# Mutating a nanobody against a heavy-metal-associated domain-containing protein

The target is a heavy-metal-associated domain-containing protein from Eubacteriales.

Target sequence: MKKKITITGMNCGHCVARVKGIFEENNKVNNVEVMLEGSYVLLDSTLSDEEIVKILGEDYPVVSIEELLA

Starting nanobody (VHH), numbered sequentially along the chain: QVQLVESGGGLVQAGGSLRLSCAASGRTSSLSVMAWFRQAPGKEREFVAAVTRKGRTYYADSVKGRFTISRDNAKNTVFLQMNSLKPEDTAVYYCAADEYVRARFSESDFDYWGQGTQVTVSS

This is the structural model for those sequences.
Amino acid sequence: MKKKITITGMNCGHCVARVKGIFEENNKVNNVEVMLEGSYVLLDSTLSDEEIVKILGEDYPVVSIEELLA
Amino acid sequence: QVQLVESGGGLVQAGGSLRLSCAASGRTSSLSVMAWFRQAPGKEREFVAAVTRKGRTYYADSVKGRFTISRDNAKNTVFLQMNSLKPEDTAVYYCAADEYVRARFSESDFDYWGQGTQVTVSS
Repeated sequence: MKKKITITGMNCGHCVARVKGIFEENNKVNNVEVMLEGSYVLLDSTLSDEEIVKILGEDYPVVSIEELLA
Repeated sequence: QVQLVESGGGLVQAGGSLRLSCAASGRTSSLSVMAWFRQAPGKEREFVAAVTRKGRTYYADSVKGRFTISRDNAKNTVFLQMNSLKPEDTAVYYCAADEYVRARFSESDFDYWGQGTQVTVSS
């Protein structure tokens, strides 16, 4: 399941690496790309929307989650 | 679910060492992170160290260089080697675990907890 997750709180390149690392450490994640421009994550995983919000926590509030390629 | 059992606590003189163990049982295959927290009397429970299933480690500044966290993935056991102990390290040490590696290591970010083991460092 591929999703585009738009977040806030990601203000620099170090945040990109941190967000990518958080998802990469999770067993259900197959692939993750993080884009500073536009402040979003492209995630290939079996994580639910609730799990994604939980992982990102208060540091990276989720604005929207869009399912890609049904 | 998941049960966590700590061991290895005790009384030790300042400058000494202790090794804590935490064994996880139950549905342990879902655990992505295990951690140690501690709570001194009259203080909030504070993060000490964490290790992920993939081996990445994190430490509170107050213990960095003195404490080492490690994990035996085959046994779902986490260890905390505590060296150069100080009286300020006196606390109840809690093992914690979670299914997700999250952005922060706060008490609210861990779903599973042990009952704690007392560590007392005398001068």

Every structure and every effect on binding described here is computed, not measured.

1. The first variant is S29N/E99G/R102N. In the starting binder, S29 in CDR1 brushes target N27, while in CDR3 E99 brushes target N26 and R102 rests against target I55. Together the mutations are predicted to diminish binding. The model finds no reliable placement for the variant, so its contacts are unknown. A shorter side chain at 102 or a more flexible backbone at 99 could unsettle CDR3, but the mutations cannot be judged separately. The starting design remains the running best.

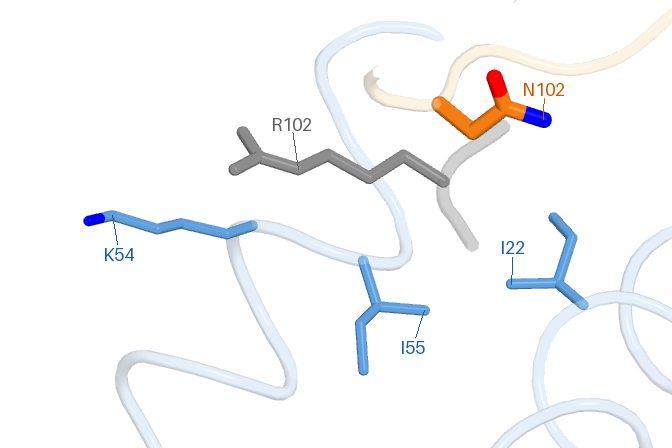
R102N beside target I22, K54 and I55, with the old side chain in gray, the new one in orange and target residues in blue. In every panel, a dashed line is a polar contact in that particular model; the description keeps to bonds found in a majority of the models.

2. R102P changes only the CDR3 arginine that lies against target I55. This variant is less likely to bind, by the model, and is set aside. No dependable bound structure emerges. Proline removes the long, charged side chain and also restricts the backbone, and either effect may keep the loop from fitting against the target helix.

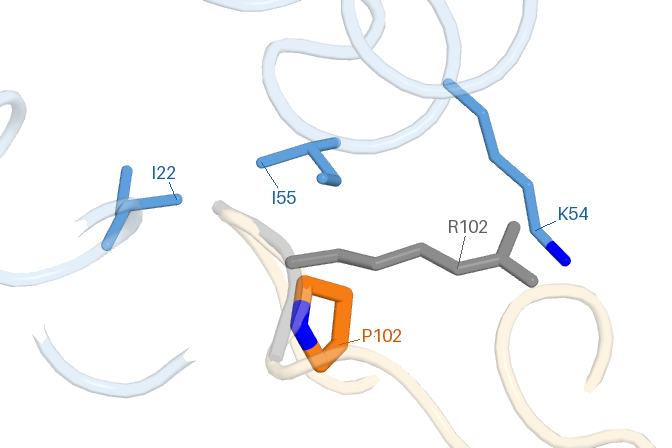
R102P with target I22, K54 and I55.

3. D111E lengthens an acidic CDR3 residue that has no lasting contact with the target. Predicted binding is essentially unchanged. E111 makes no consistent contact either, so the extra methylene group probably matters little to the interface. The running best keeps D111.

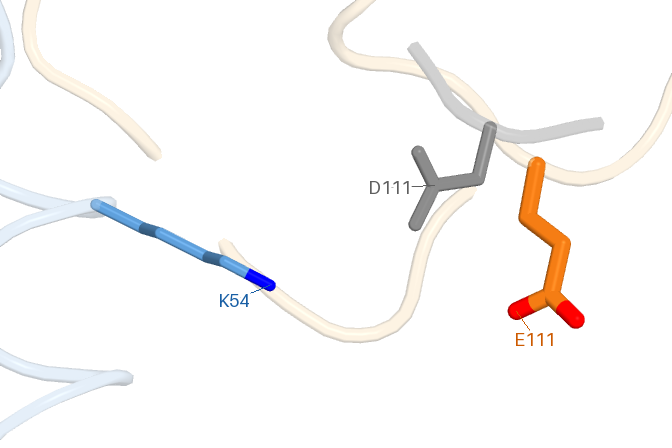
D111E shown with target K54.

4. Y100L replaces a CDR3 tyrosine that lies against target L47, E51 and I55 and hydrogen-bonds to E51. The variant is predicted to bind much more tightly and becomes the running best. L100 stays against target E51 and I55 and picks up target K54, giving up L47 and the hydrogen bond. Its partners now all lie on one face of a helix. A compact, branched side chain probably fits the isoleucine and the nonpolar stems of the charged residues well enough to outweigh the lost bond.

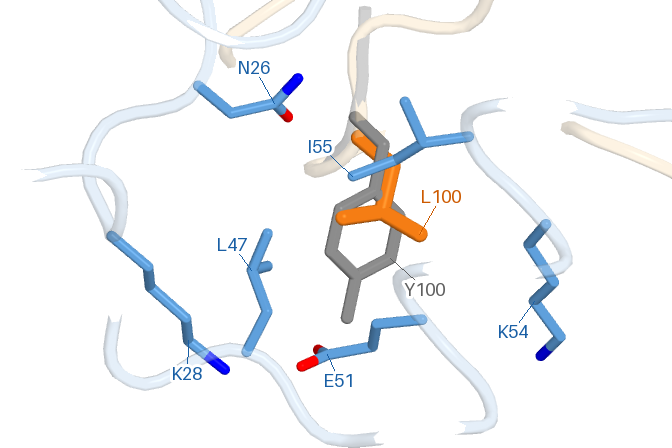
Y100L among target N26, K28, L47, E51, K54 and I55.

5. R102E reverses the charge of the binder's arginine, which now touches target K54 and I55 and sits close to that lysine's positive charge. The mutation is computed to be strongly unfavorable and is dropped. The model cannot settle on a bound arrangement. Although an acid might seem a natural partner for the lysine, the arginine's packing or its influence on loop shape appears to count for more than the repulsion.

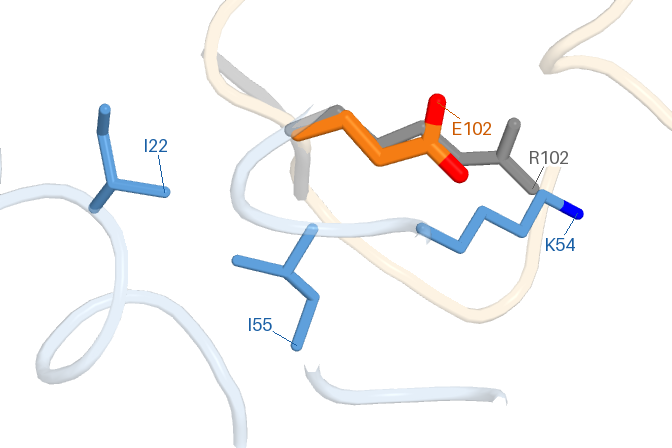
R102E near target I22, K54 and I55.

6. S29R/R53N/A103I alters each of the binder's CDRs. S29 grazes target N27, and R53 in CDR2 has no persistent contact. A103 touches target Y60, and its backbone hydrogen-bonds to target R18 and to the backbone of I55. The combination is predicted to boost binding, and all three mutations enter the running best. I103 keeps the backbone bonds and nestles among target R18, I22, L56, D59 and Y60, whereas R29 and N53 only skim target N27. Elsewhere, binder S32 gains a hydrogen bond to target N27, V101 settles against target N26, and the charge of R102 is no longer close to that of target K54. The likeliest explanation is that isoleucine fills a partly hydrophobic hollow that alanine leaves open, although no variant isolates it.

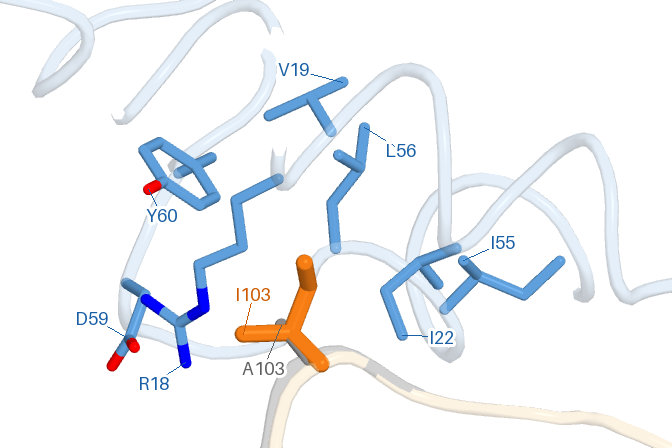
A103I among target R18, V19, I22, I55, L56, D59 and Y60.

7. L100F puts an aromatic ring in place of the leucine that meets target E51, K54 and I55. It is expected to hurt binding badly, and L100 stays. F100 contacts target L47, E51 and I55 but not K54, just as the original tyrosine does, and binder E99 ends up near the like charge of target E51. With both rings faring far worse than leucine, the difficulty probably lies in their size or flat shape rather than in the tyrosine hydroxyl.

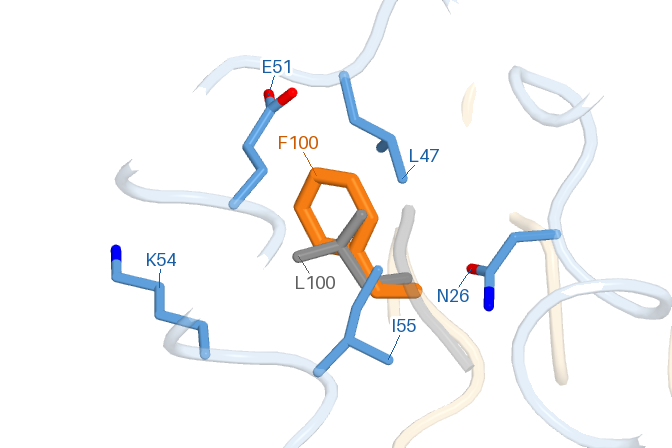
L100F with target N26, L47, E51, K54 and I55.

8. K54S shortens the binder's own K54, a CDR2 residue that hydrogen-bonds to the backbone of target E24 and lies along E25. The variant is predicted to bind far more weakly and is not kept. S54 loses the hydrogen bond and makes only glancing contact with target E25. Serine seems too short to span the gap, and it offers no positive charge to this acidic stretch.

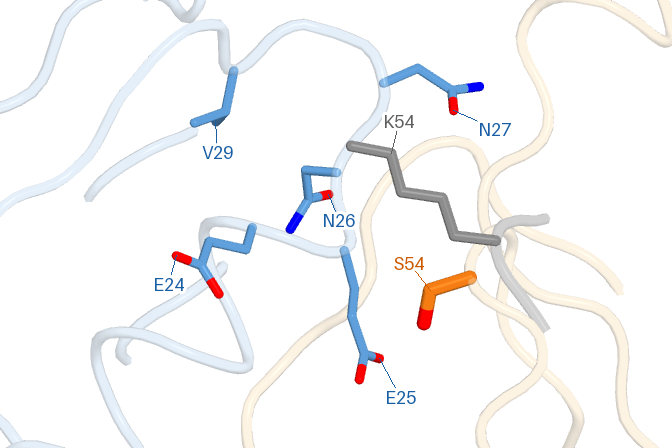
Binder K54S with target E24, E25, N26, N27 and V29.

9. S32V changes the CDR1 serine that hydrogen-bonds to target N27. By the model, this variant is less likely to bind, so the serine is retained. V32 leans on target N27 but has no hydroxyl to bond with it. A small polar group probably suits the asparagine's amide better than a nonpolar one does.

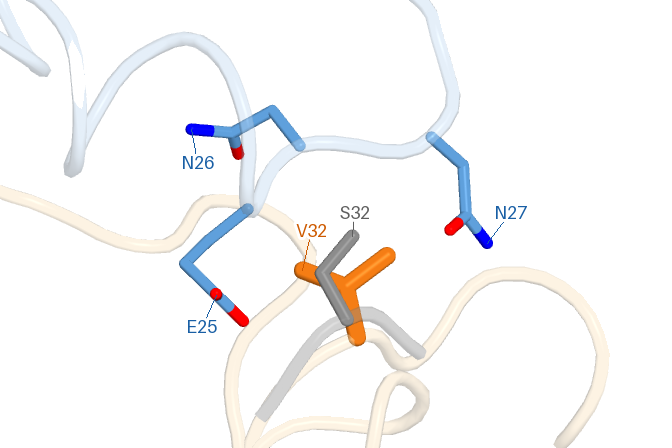
S32V beside target E25, N26 and N27.

10. R102T puts a short, branched residue where the binder's arginine lies against target K54 and I55. The change is computed to be unfavorable, and R102 stays. T102 touches the same residues, and target K54 even gains a salt bridge to binder D98 and a hydrogen bond to the backbone of binder D109. The contacts do not explain this result.

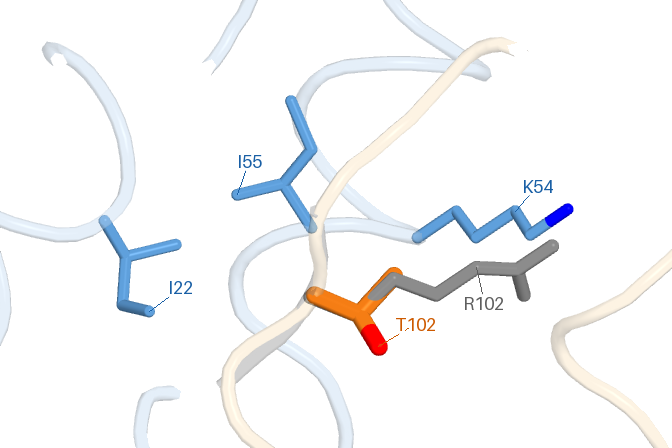
R102T alongside target I22, K54 and I55.

11. R56M swaps a CDR2 arginine that rests on target E25 for a long, uncharged side chain. The mutation is predicted to diminish binding and is left behind. M56 still lies against target E25. Since the contact survives, the loss may come from removing a positive charge near the glutamate, even though the arginine shows no salt bridge to it.

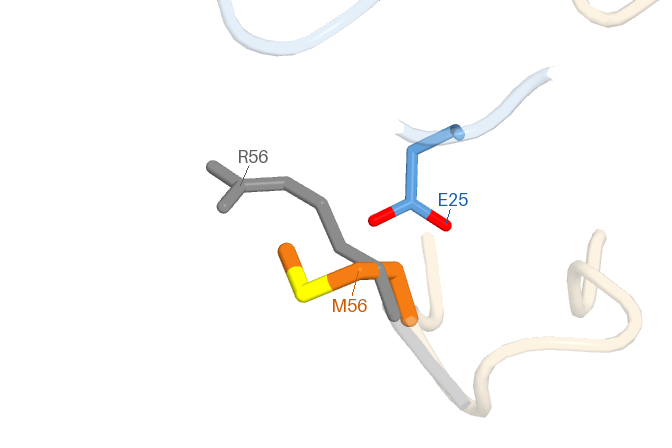
R56M next to target E25.

12. V33I slightly enlarges a CDR1 residue with no sustained target contact. It is expected to help binding, and the variant becomes the running best. I33 has no sustained contact either, so direct interactions do not account for the gain. The added methyl group may adjust packing within the nanobody and so change how its loops are held.

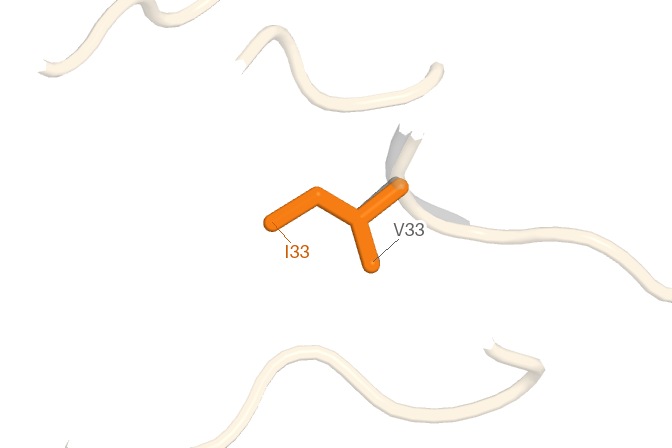
V33I, with no target residue close enough to be drawn.

13. S32E/R56F/R102L spans all of the binder's CDRs. In the running best, S32 now only brushes target N26 and N27, R56 rests on target E25, and R102 meets target K54 and I55. The model makes this variant far less likely to bind, and it is discarded. It has no trustworthy bound structure to inspect. Removing two positive charges and adding a negative one may suit the target's acidic patches poorly. Other mutations at each of these positions are unfavorable on their own, so the blame cannot be assigned to any one.

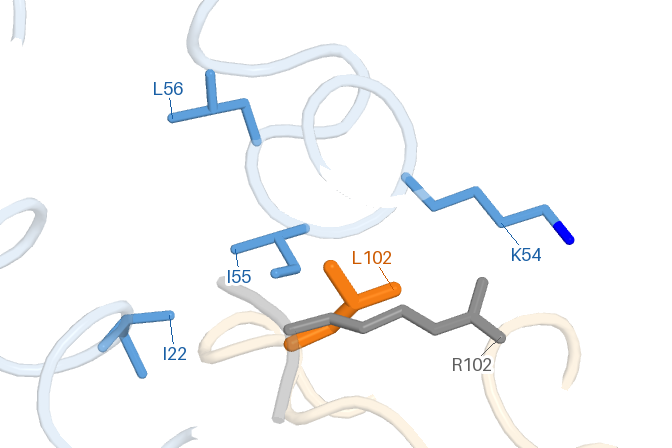
R102L with target I22, K54, I55 and L56, the variant superimposed on the earlier design's pose.

14. K54Q places a neutral amide where the binder's lysine bonds to the backbone of target E24 and runs along E25. A large drop in binding is predicted, and the lysine stays. Q54 keeps the contact with target E25 but loses the hydrogen bond, and binder I103 loses its contact with target L56. As glutamine and serine both fare poorly, touching E25 appears insufficient. The lysine's reach and charged, hydrogen-bonding tip probably matter more.

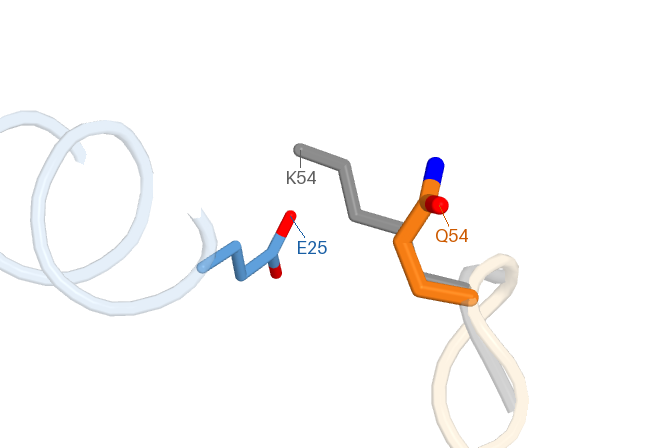
Binder K54Q beside target E25, with the old binder superimposed on the new pose.

15. Next comes T52L/L100H/R104H. Binder T52 in CDR2 touches and hydrogen-bonds to target E25, and L100 sits against target E51, K54 and I55. R104 in CDR3 lies against target D59 and forms a salt bridge with it, while also sitting near the like charge of target R18. The set is computed to be highly unfavorable and is not carried forward. The model gives no reliable placement. Leucine lacks the hydroxyl at 52, histidine brings a ring back to 100, and a mostly neutral histidine at 104 is unlikely to keep the salt bridge. Any of these could contribute.

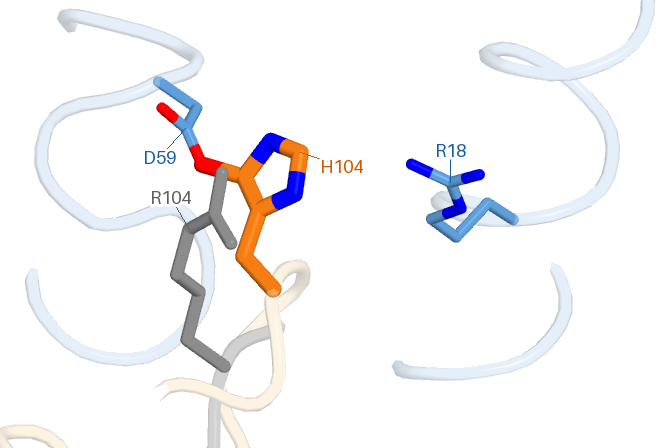
R104H with target R18 and D59.

16. N53G removes the side chain of a CDR2 asparagine that, in the running best, hydrogen-bonds to target N27. Predicted binding stays about level, and N53 is kept. G53 makes no regular contact with the target, which suggests that the hydrogen bond adds little or that glycine's backbone freedom offsets its loss.

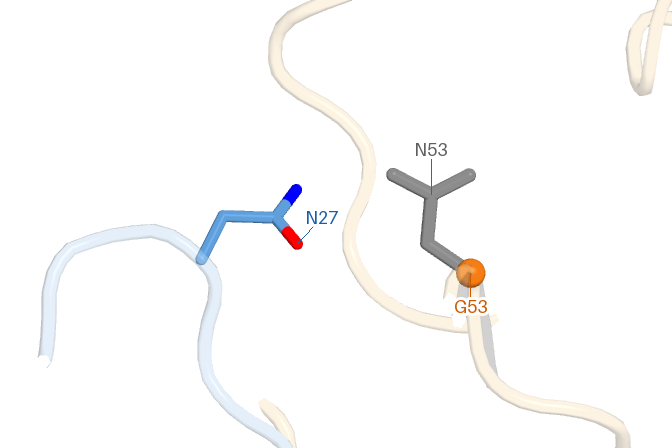
N53G beside target N27.

The overall best design is variant 12, which carries S29R/V33I/R53N/Y100L/A103I. It is predicted to bind much more tightly than the starting design, and its interface is modelled with confidence.

Final sequence: QVQLVESGGGLVQAGGSLRLSCAASGRTRSLSIMAWFRQAPGKEREFVAAVTNKGRTYYADSVKGRFTISRDNAKNTVFLQMNSLKPEDTAVYYCAADELVRIRFSESDFDYWGQGTQVTVSS

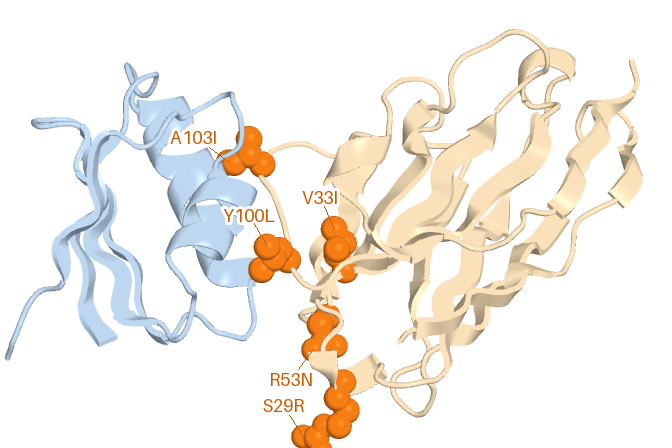
The whole final complex, with the target in pale blue, the binder in pale orange and the side chains that differ from the start as orange spheres.

The predictions favor a binder whose CDR3 brings branched aliphatic side chains to the target's helices. At binder position 100 they prefer leucine, set against target E51, K54 and I55, to tyrosine or phenylalanine. At 103, isoleucine reaches target R18, V19, I22, L56, D59 and Y60 while its backbone bonds to R18 and I55, though its benefit is seen only alongside other mutations. Arginine is preferred at 102 over every replacement tried. Binder V101 lies against target E25 and N26, with a backbone bond to N26, and R104 pairs with target D59, but neither is tested alone.

Around target E24 to N27, the predictions favor positive and polar side chains. Binder K54, bonded to the backbone of target E24, is the clearest case, supported by arginine at 56 and serine at 32. T52 supplies a hydrogen bond to target E25 that is not tested separately. Position 53 tolerates glycine, and isoleucine is preferred to valine at 33 despite having no steady contact.

The changes to avoid, by these predictions, are aromatic rings at binder position 100, loss of the basic residues at 54, 56 or 102, and valine at 32. An added salt bridge or a seemingly complementary charge does not by itself ensure better predicted binding to this target.